Designing a minibinder against a bacterial DUF4398 domain-containing protein

The target was a bacterial DUF4398 domain-containing protein, with this sequence: MIRFTTVSVCMALSLSLAAGCNKAQDEQRKADEARAEADNKVNEANREATDKINAAQAEADKKVADAQANFLKLREDYRHDVTEDLVKVDKSIADLDAKAKTEKGKSKAELDAALPNIRTLRENVATEYRSLELASAITWDDAKGRVNKAVDELKKAIDKVD

The starting binder had this sequence: SPPEEAAEALLEFIAARLGLGEERIRVKRDVRKEVRARGPGISDREIARIVRENVARQTGTSPVELNQLIIEFVEELERRA

All structures and binding outcomes here were predicted from models of the interface, and none was measured.

The first design put tryptophan in place of Asp44, in the binder's third helix. The aspartate had hydrogen-bonded to the target's Ser136 and Ala137 backbone and rested against Ile138. This mutation was expected to enhance affinity greatly, and it became the baseline. Trp44 packed against the target's Ala67, Gln68, Phe71 and Ala137 and made a backbone hydrogen bond with Gln68. The binder's first helix also changed partners, with Pro2 and Glu5 meeting Ser136 and Ala9 meeting Ile138, while Ala6 eased off Ile138 and the binder's Val64 left the target's Lys52. The large ring probably covered this mostly nonpolar patch better than a small, charged group could.

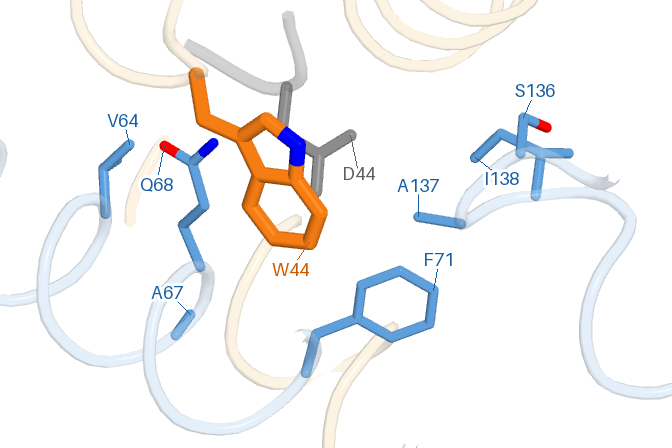
Tryptophan (orange) in place of Asp44 (gray), with target residues in blue, including Ala67, Gln68, Phe71 and Ala137. The close-ups each come from a single predicted structure, whose polar contacts are dashed; a bond that most other predictions lack is treated as absent in the text.

The next design had tyrosine in place of Glu78, a fourth-helix residue that lay against the target's Ala67. It was far less likely to bind, by the model, and was dropped. No reliable bound arrangement emerged, so the cause was uncertain, though the ring may have been too bulky for the site.

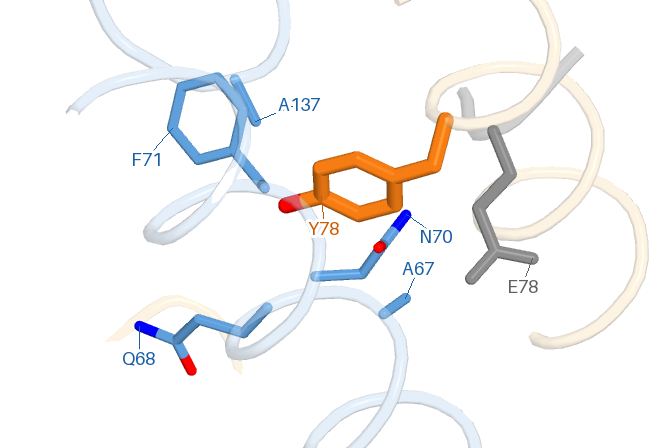
Tyrosine in place of Glu78, near the target's Ala67, Asn70 and Phe71.

In the first helix, isoleucine was tried in place of Ala6, which only grazed the target's Ile138. The design was predicted to bind better and became the baseline. Ile6 also only grazed Ile138, so the contacts did not explain the gain.

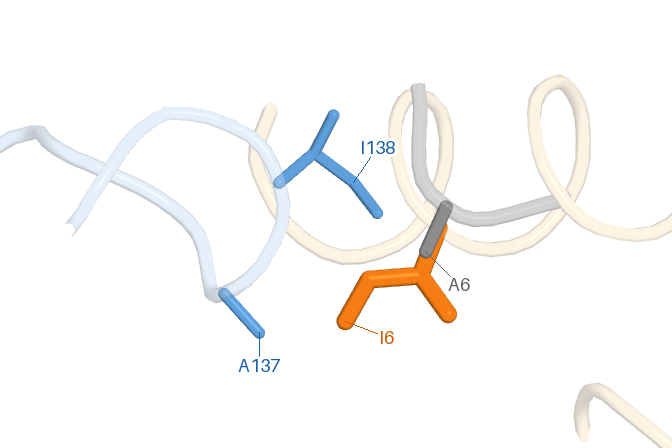
Isoleucine in place of Ala6, with the target's Ala137 and Ile138.

Valine was then put in place of Arg45, which sat in the third helix against the target's Asp61. Predicted affinity stayed about the same, and the arginine was kept. Val45 still met Asp61 and also reached the target's Val64 and Ala65. Either the positive charge mattered little, or the added nonpolar packing offset its loss.

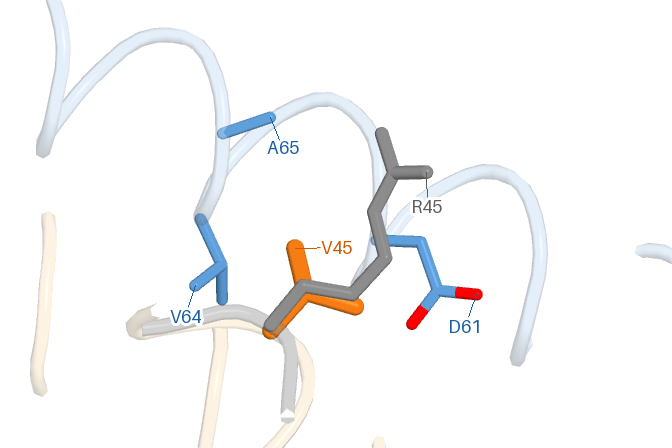
Valine in place of Arg45, with the target's Asp61, Val64 and Ala65.

Another design had isoleucine in place of Val74, a fourth-helix residue touching the target's Lys63 and Val64. It was about as likely to bind, by the model, and the baseline stood. The longer side chain also reached the target's Ala67, but the binder's Leu77 lost contact with Ile138, so the effects may have cancelled.

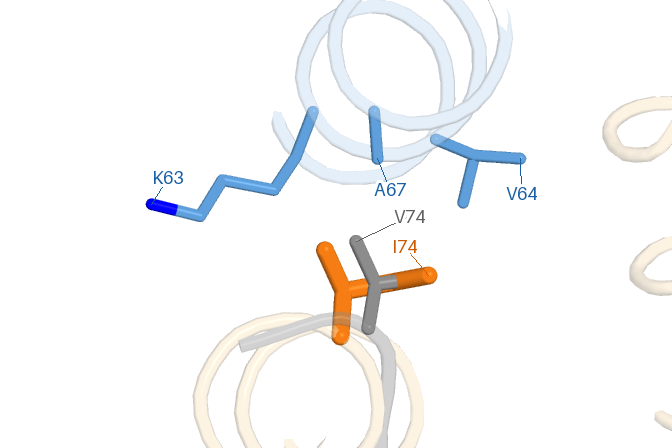
Isoleucine in place of Val74, with the target's Lys63, Val64 and Ala67.

Two mutations came together next, histidine in place of both Ile42 and Arg45. Ile42, in a loop, had no lasting contact with the target, while Arg45 lay against its Asp61. The pair was expected to leave affinity essentially unchanged, and neither was retained. His42 just brushed the target's Gln68 and His45 stayed against Asp61, again suggesting that position 45 did not need arginine.

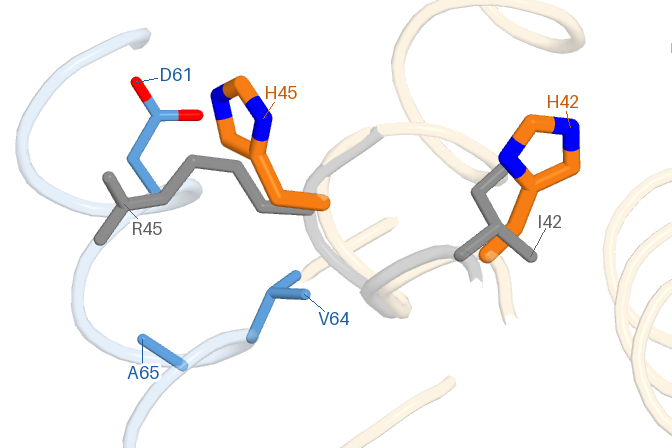
Histidines in place of Ile42 and Arg45, with the target's Asp61, Val64 and Ala65.

Back in the first helix, glutamine went in place of Glu5, which packed against and hydrogen-bonded to the target's Ser136. The design was predicted to bind about as well, so the glutamate stayed. Gln5 kept both interactions, as suited a neutral side chain of similar shape facing a hydroxyl group.

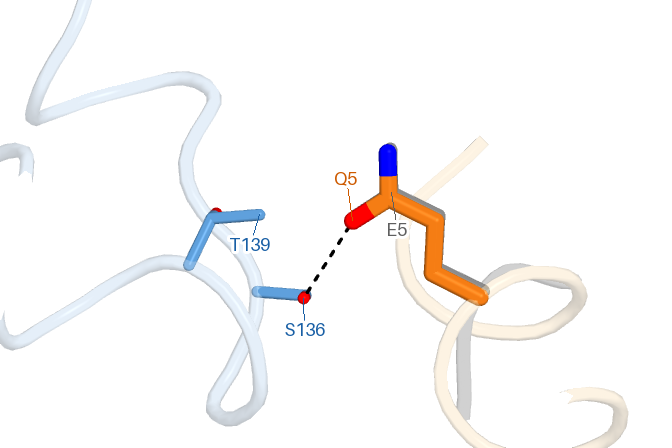
Glutamine in place of Glu5, with the target's Ser136 and Thr139.

Near the end of the fourth helix, isoleucine was put in place of Arg80, which made only glancing contact with the target's Asp141. Expected affinity hardly moved, and the mutation was set aside. Ile80 was just as marginal, so the position was probably too far out for its chemistry to matter.

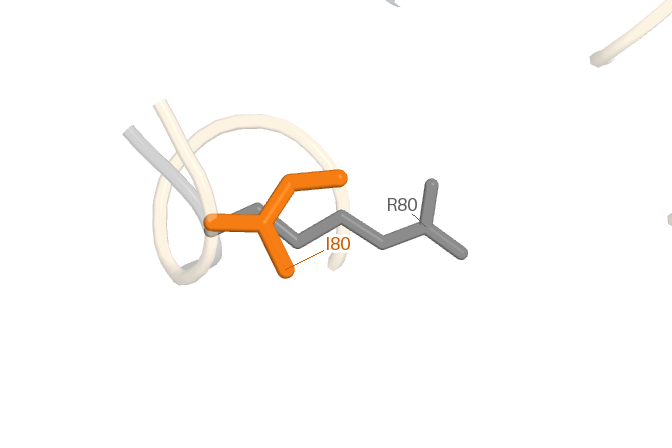
Isoleucine in place of Arg80, with no target residue near enough to be drawn.

The following design combined isoleucine in place of Val74 with leucine in place of Ala81, the binder's terminal residue. The valine had touched the target's Lys63 and Val64, and the alanine had skimmed the target's Leu74. This design was expected to be a stronger binder, and both mutations entered the baseline. Ile74 now lay against the target's Val64 and Ala67, and Leu81 against its Phe71 and Trp140. Because Ile74 alone had made little difference, the gain probably came from leucine covering those aromatic rings, alone or with help from Ile74.

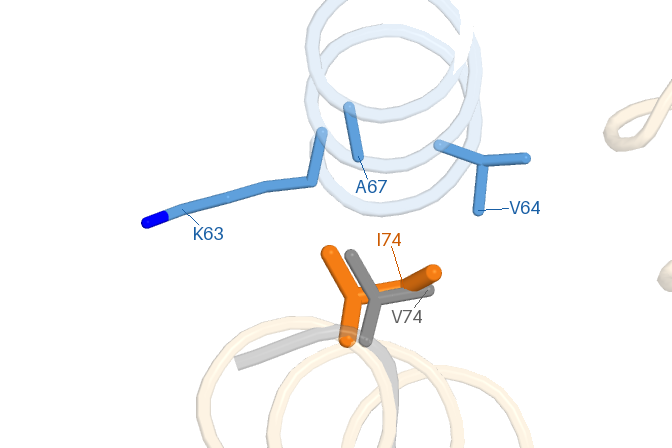
Isoleucine in place of Val74 in the double mutant, with the target's Lys63, Val64 and Ala67.

Glycine was then tried in place of Ala9, which rested on the target's Ile138 from the first helix. The model rated binding about equally likely, and the alanine remained. Gly9 scarcely reached Ile138, but the binder's Phe73 came into contact with it, perhaps making up for the missing methyl group.

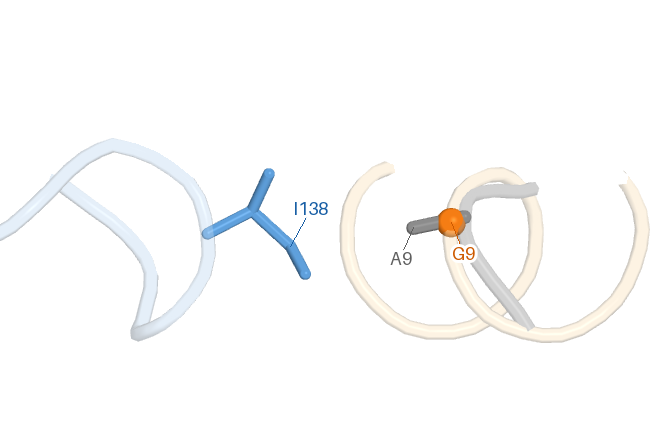
Glycine in place of Ala9, beside the target's Ile138.

In the third helix, lysine went in place of Arg52, which lay against the target's Gln57. The mutation was expected to reduce affinity sharply and was discarded. The model could not place this binder on the target with confidence. Since lysine kept the positive charge, arginine's longer reach or broad, flat guanidinium group may have been what mattered.

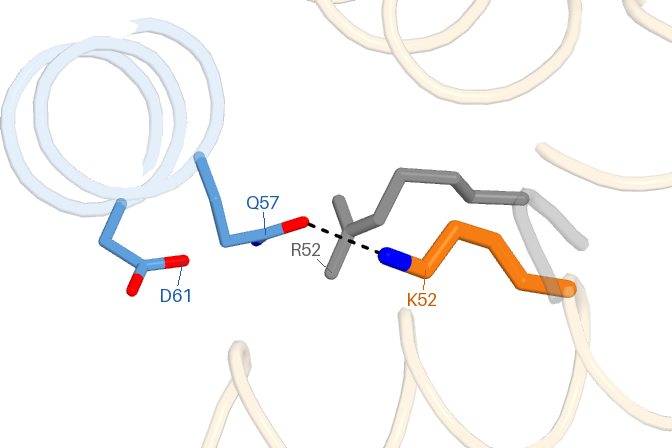
Lysine in place of Arg52, with the target's Gln57 and Asp61.

Another design put valine in place of Ala9, the small residue against the target's Ile138. It was expected to be neither a stronger nor a weaker binder, and was not adopted. Val9 kept that contact, while the binder's Glu5 no longer packed against Ser136. A little extra bulk apparently fitted without adding anything useful.

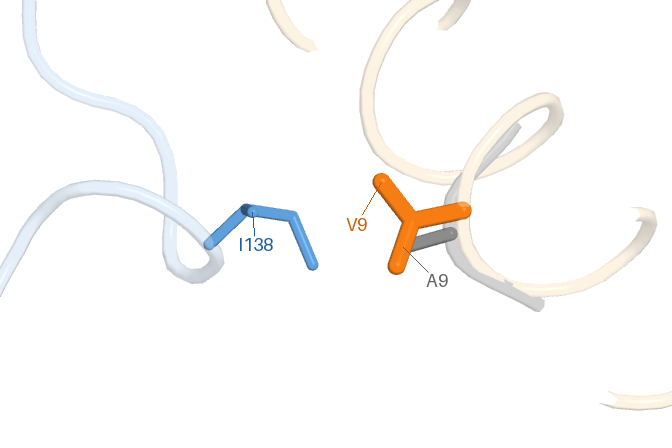
Valine in place of Ala9, beside the target's Ile138.

Serine was tried in place of Glu5, the hydrogen-bonding and packing partner of the target's Ser136. Predicted binding was much the same, and the baseline held. Ser5 gave up the packing but kept the hydrogen bond, suggesting that a long side chain was unnecessary there.

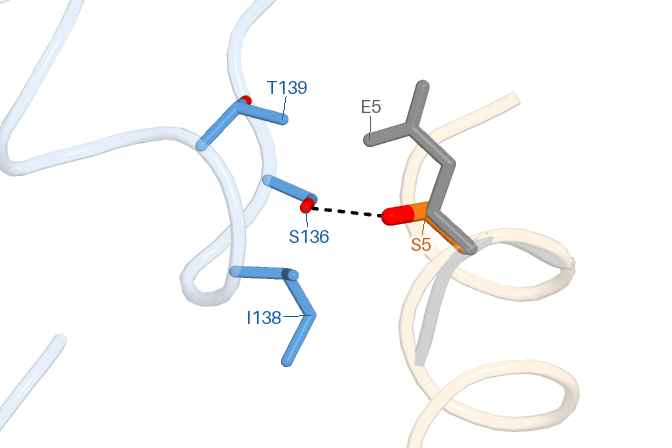
Serine in place of Glu5, with the target's Ser136, Ile138 and Thr139.

Leucine was then put in place of Ala9, which lay against the target's Ile138. This design was predicted to bind worse and was dropped. Leu9 packed on Ile138, as did the binder's Ile6, but Glu5 lost its packing against Ser136 and Glu78 lost a hydrogen bond to the target's Asn70. With glycine and valine both tolerated, leucine was probably large enough to nudge the binder out of position.

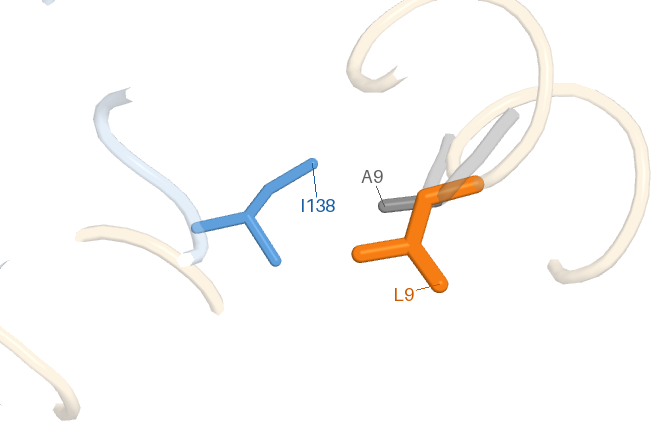
Leucine in place of Ala9, beside the target's Ile138.

Asparagine went in place of Glu5, which touched and hydrogen-bonded to the target's Ser136. No real change in affinity was expected, so the glutamate stayed. Asn5 preserved both interactions and also reached the target's Ile138. Every residue tried here could hydrogen-bond to Ser136, which may be why they were interchangeable.

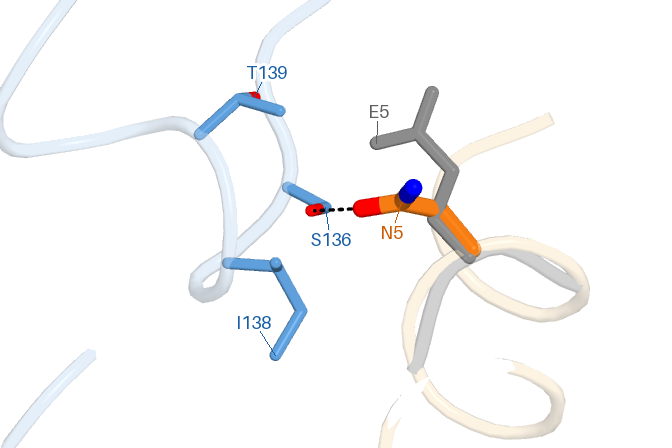
Asparagine in place of Glu5, with the target's Ser136, Ile138 and Thr139.

At the binder's tip, valine was put in place of Leu81, which packed against the target's Phe71 and Trp140. The design was predicted to bind similarly, and leucine was kept. Val81 touched both rings as well as the target's Ala137, so a smaller branched, nonpolar side chain seemed to serve equally well.

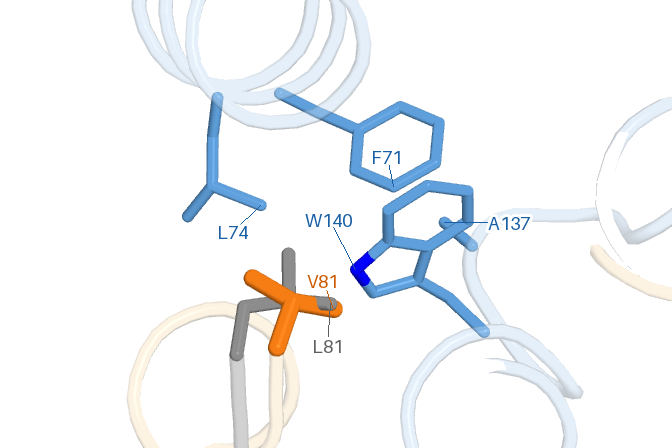
Valine in place of Leu81, with the target's Phe71, Ala137 and Trp140.

A further design paired isoleucine in place of Arg52 with alanine in place of Leu81. The arginine had met the target's Gln57, and the leucine its Phe71 and Trp140. This was expected to be a much weaker binder, and the baseline was retained. Neither new residue held a stable contact with the target. The binder's Val64 also left Ala56, its Leu77 left Ile138, and its Glu78 lost the hydrogen bond to Asn70. Earlier designs suggested that both positions mattered, but the loss could not be assigned to either mutation alone.

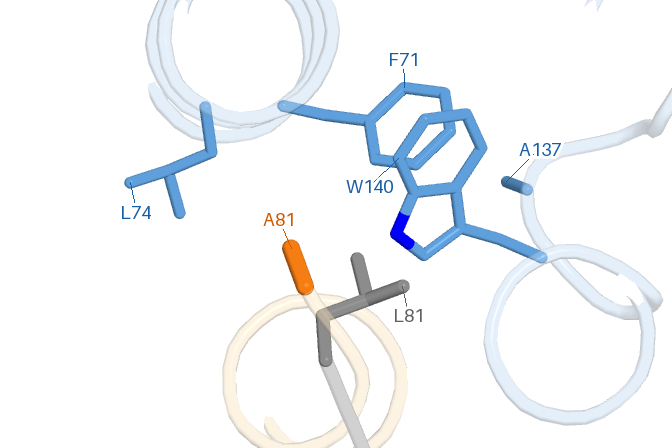
Alanine in place of Leu81 in the double mutant, with the target's Phe71, Ala137 and Trp140.

The best design overall carried Ile6, Trp44, Ile74 and Leu81. It had a confidently modelled interface and was predicted to bind far better than the starting binder. Its sequence was: SPPEEIAEALLEFIAARLGLGEERIRVKRDVRKEVRARGPGISWREIARIVRENVARQTGTSPVELNQLIIEFIEELERRL

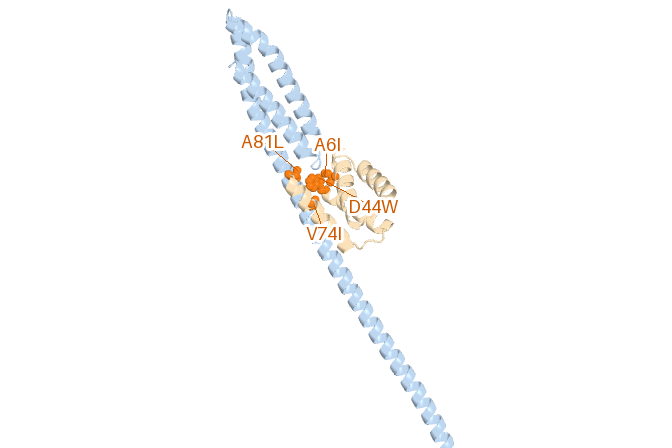
The final complex, with the target in pale blue, the binder in pale orange and the side chains that differ from the start as orange spheres.

For this target, the predictions favored nonpolar cover around its Phe71, with tryptophan at binder position 44 reaching Ala67, Gln68 and Ala137 as well, and leucine or valine at 81 also meeting Trp140. They favored keeping Arg52 against the target's Gln57 and Glu78 against its Ala67 and Asn70. The binder's Pro63, Val64, Asn67 and Ile71 lined the target helix from Lys52 to Lys63, and Glu75 formed a salt bridge with Lys63, though none of these was varied.

Beside the target's Ser136 to Ile138 loop, the predictions favored isoleucine over alanine at binder position 6, accepted several polar residues at 5, and tolerated glycine, alanine or valine at 9. Positions 42, 45 and 80 seemed permissive, and 74 took valine or isoleucine. The changes to avoid, by the model, were tyrosine at 78, leucine at 9, lysine at 52, and isoleucine at 52 combined with alanine at 81.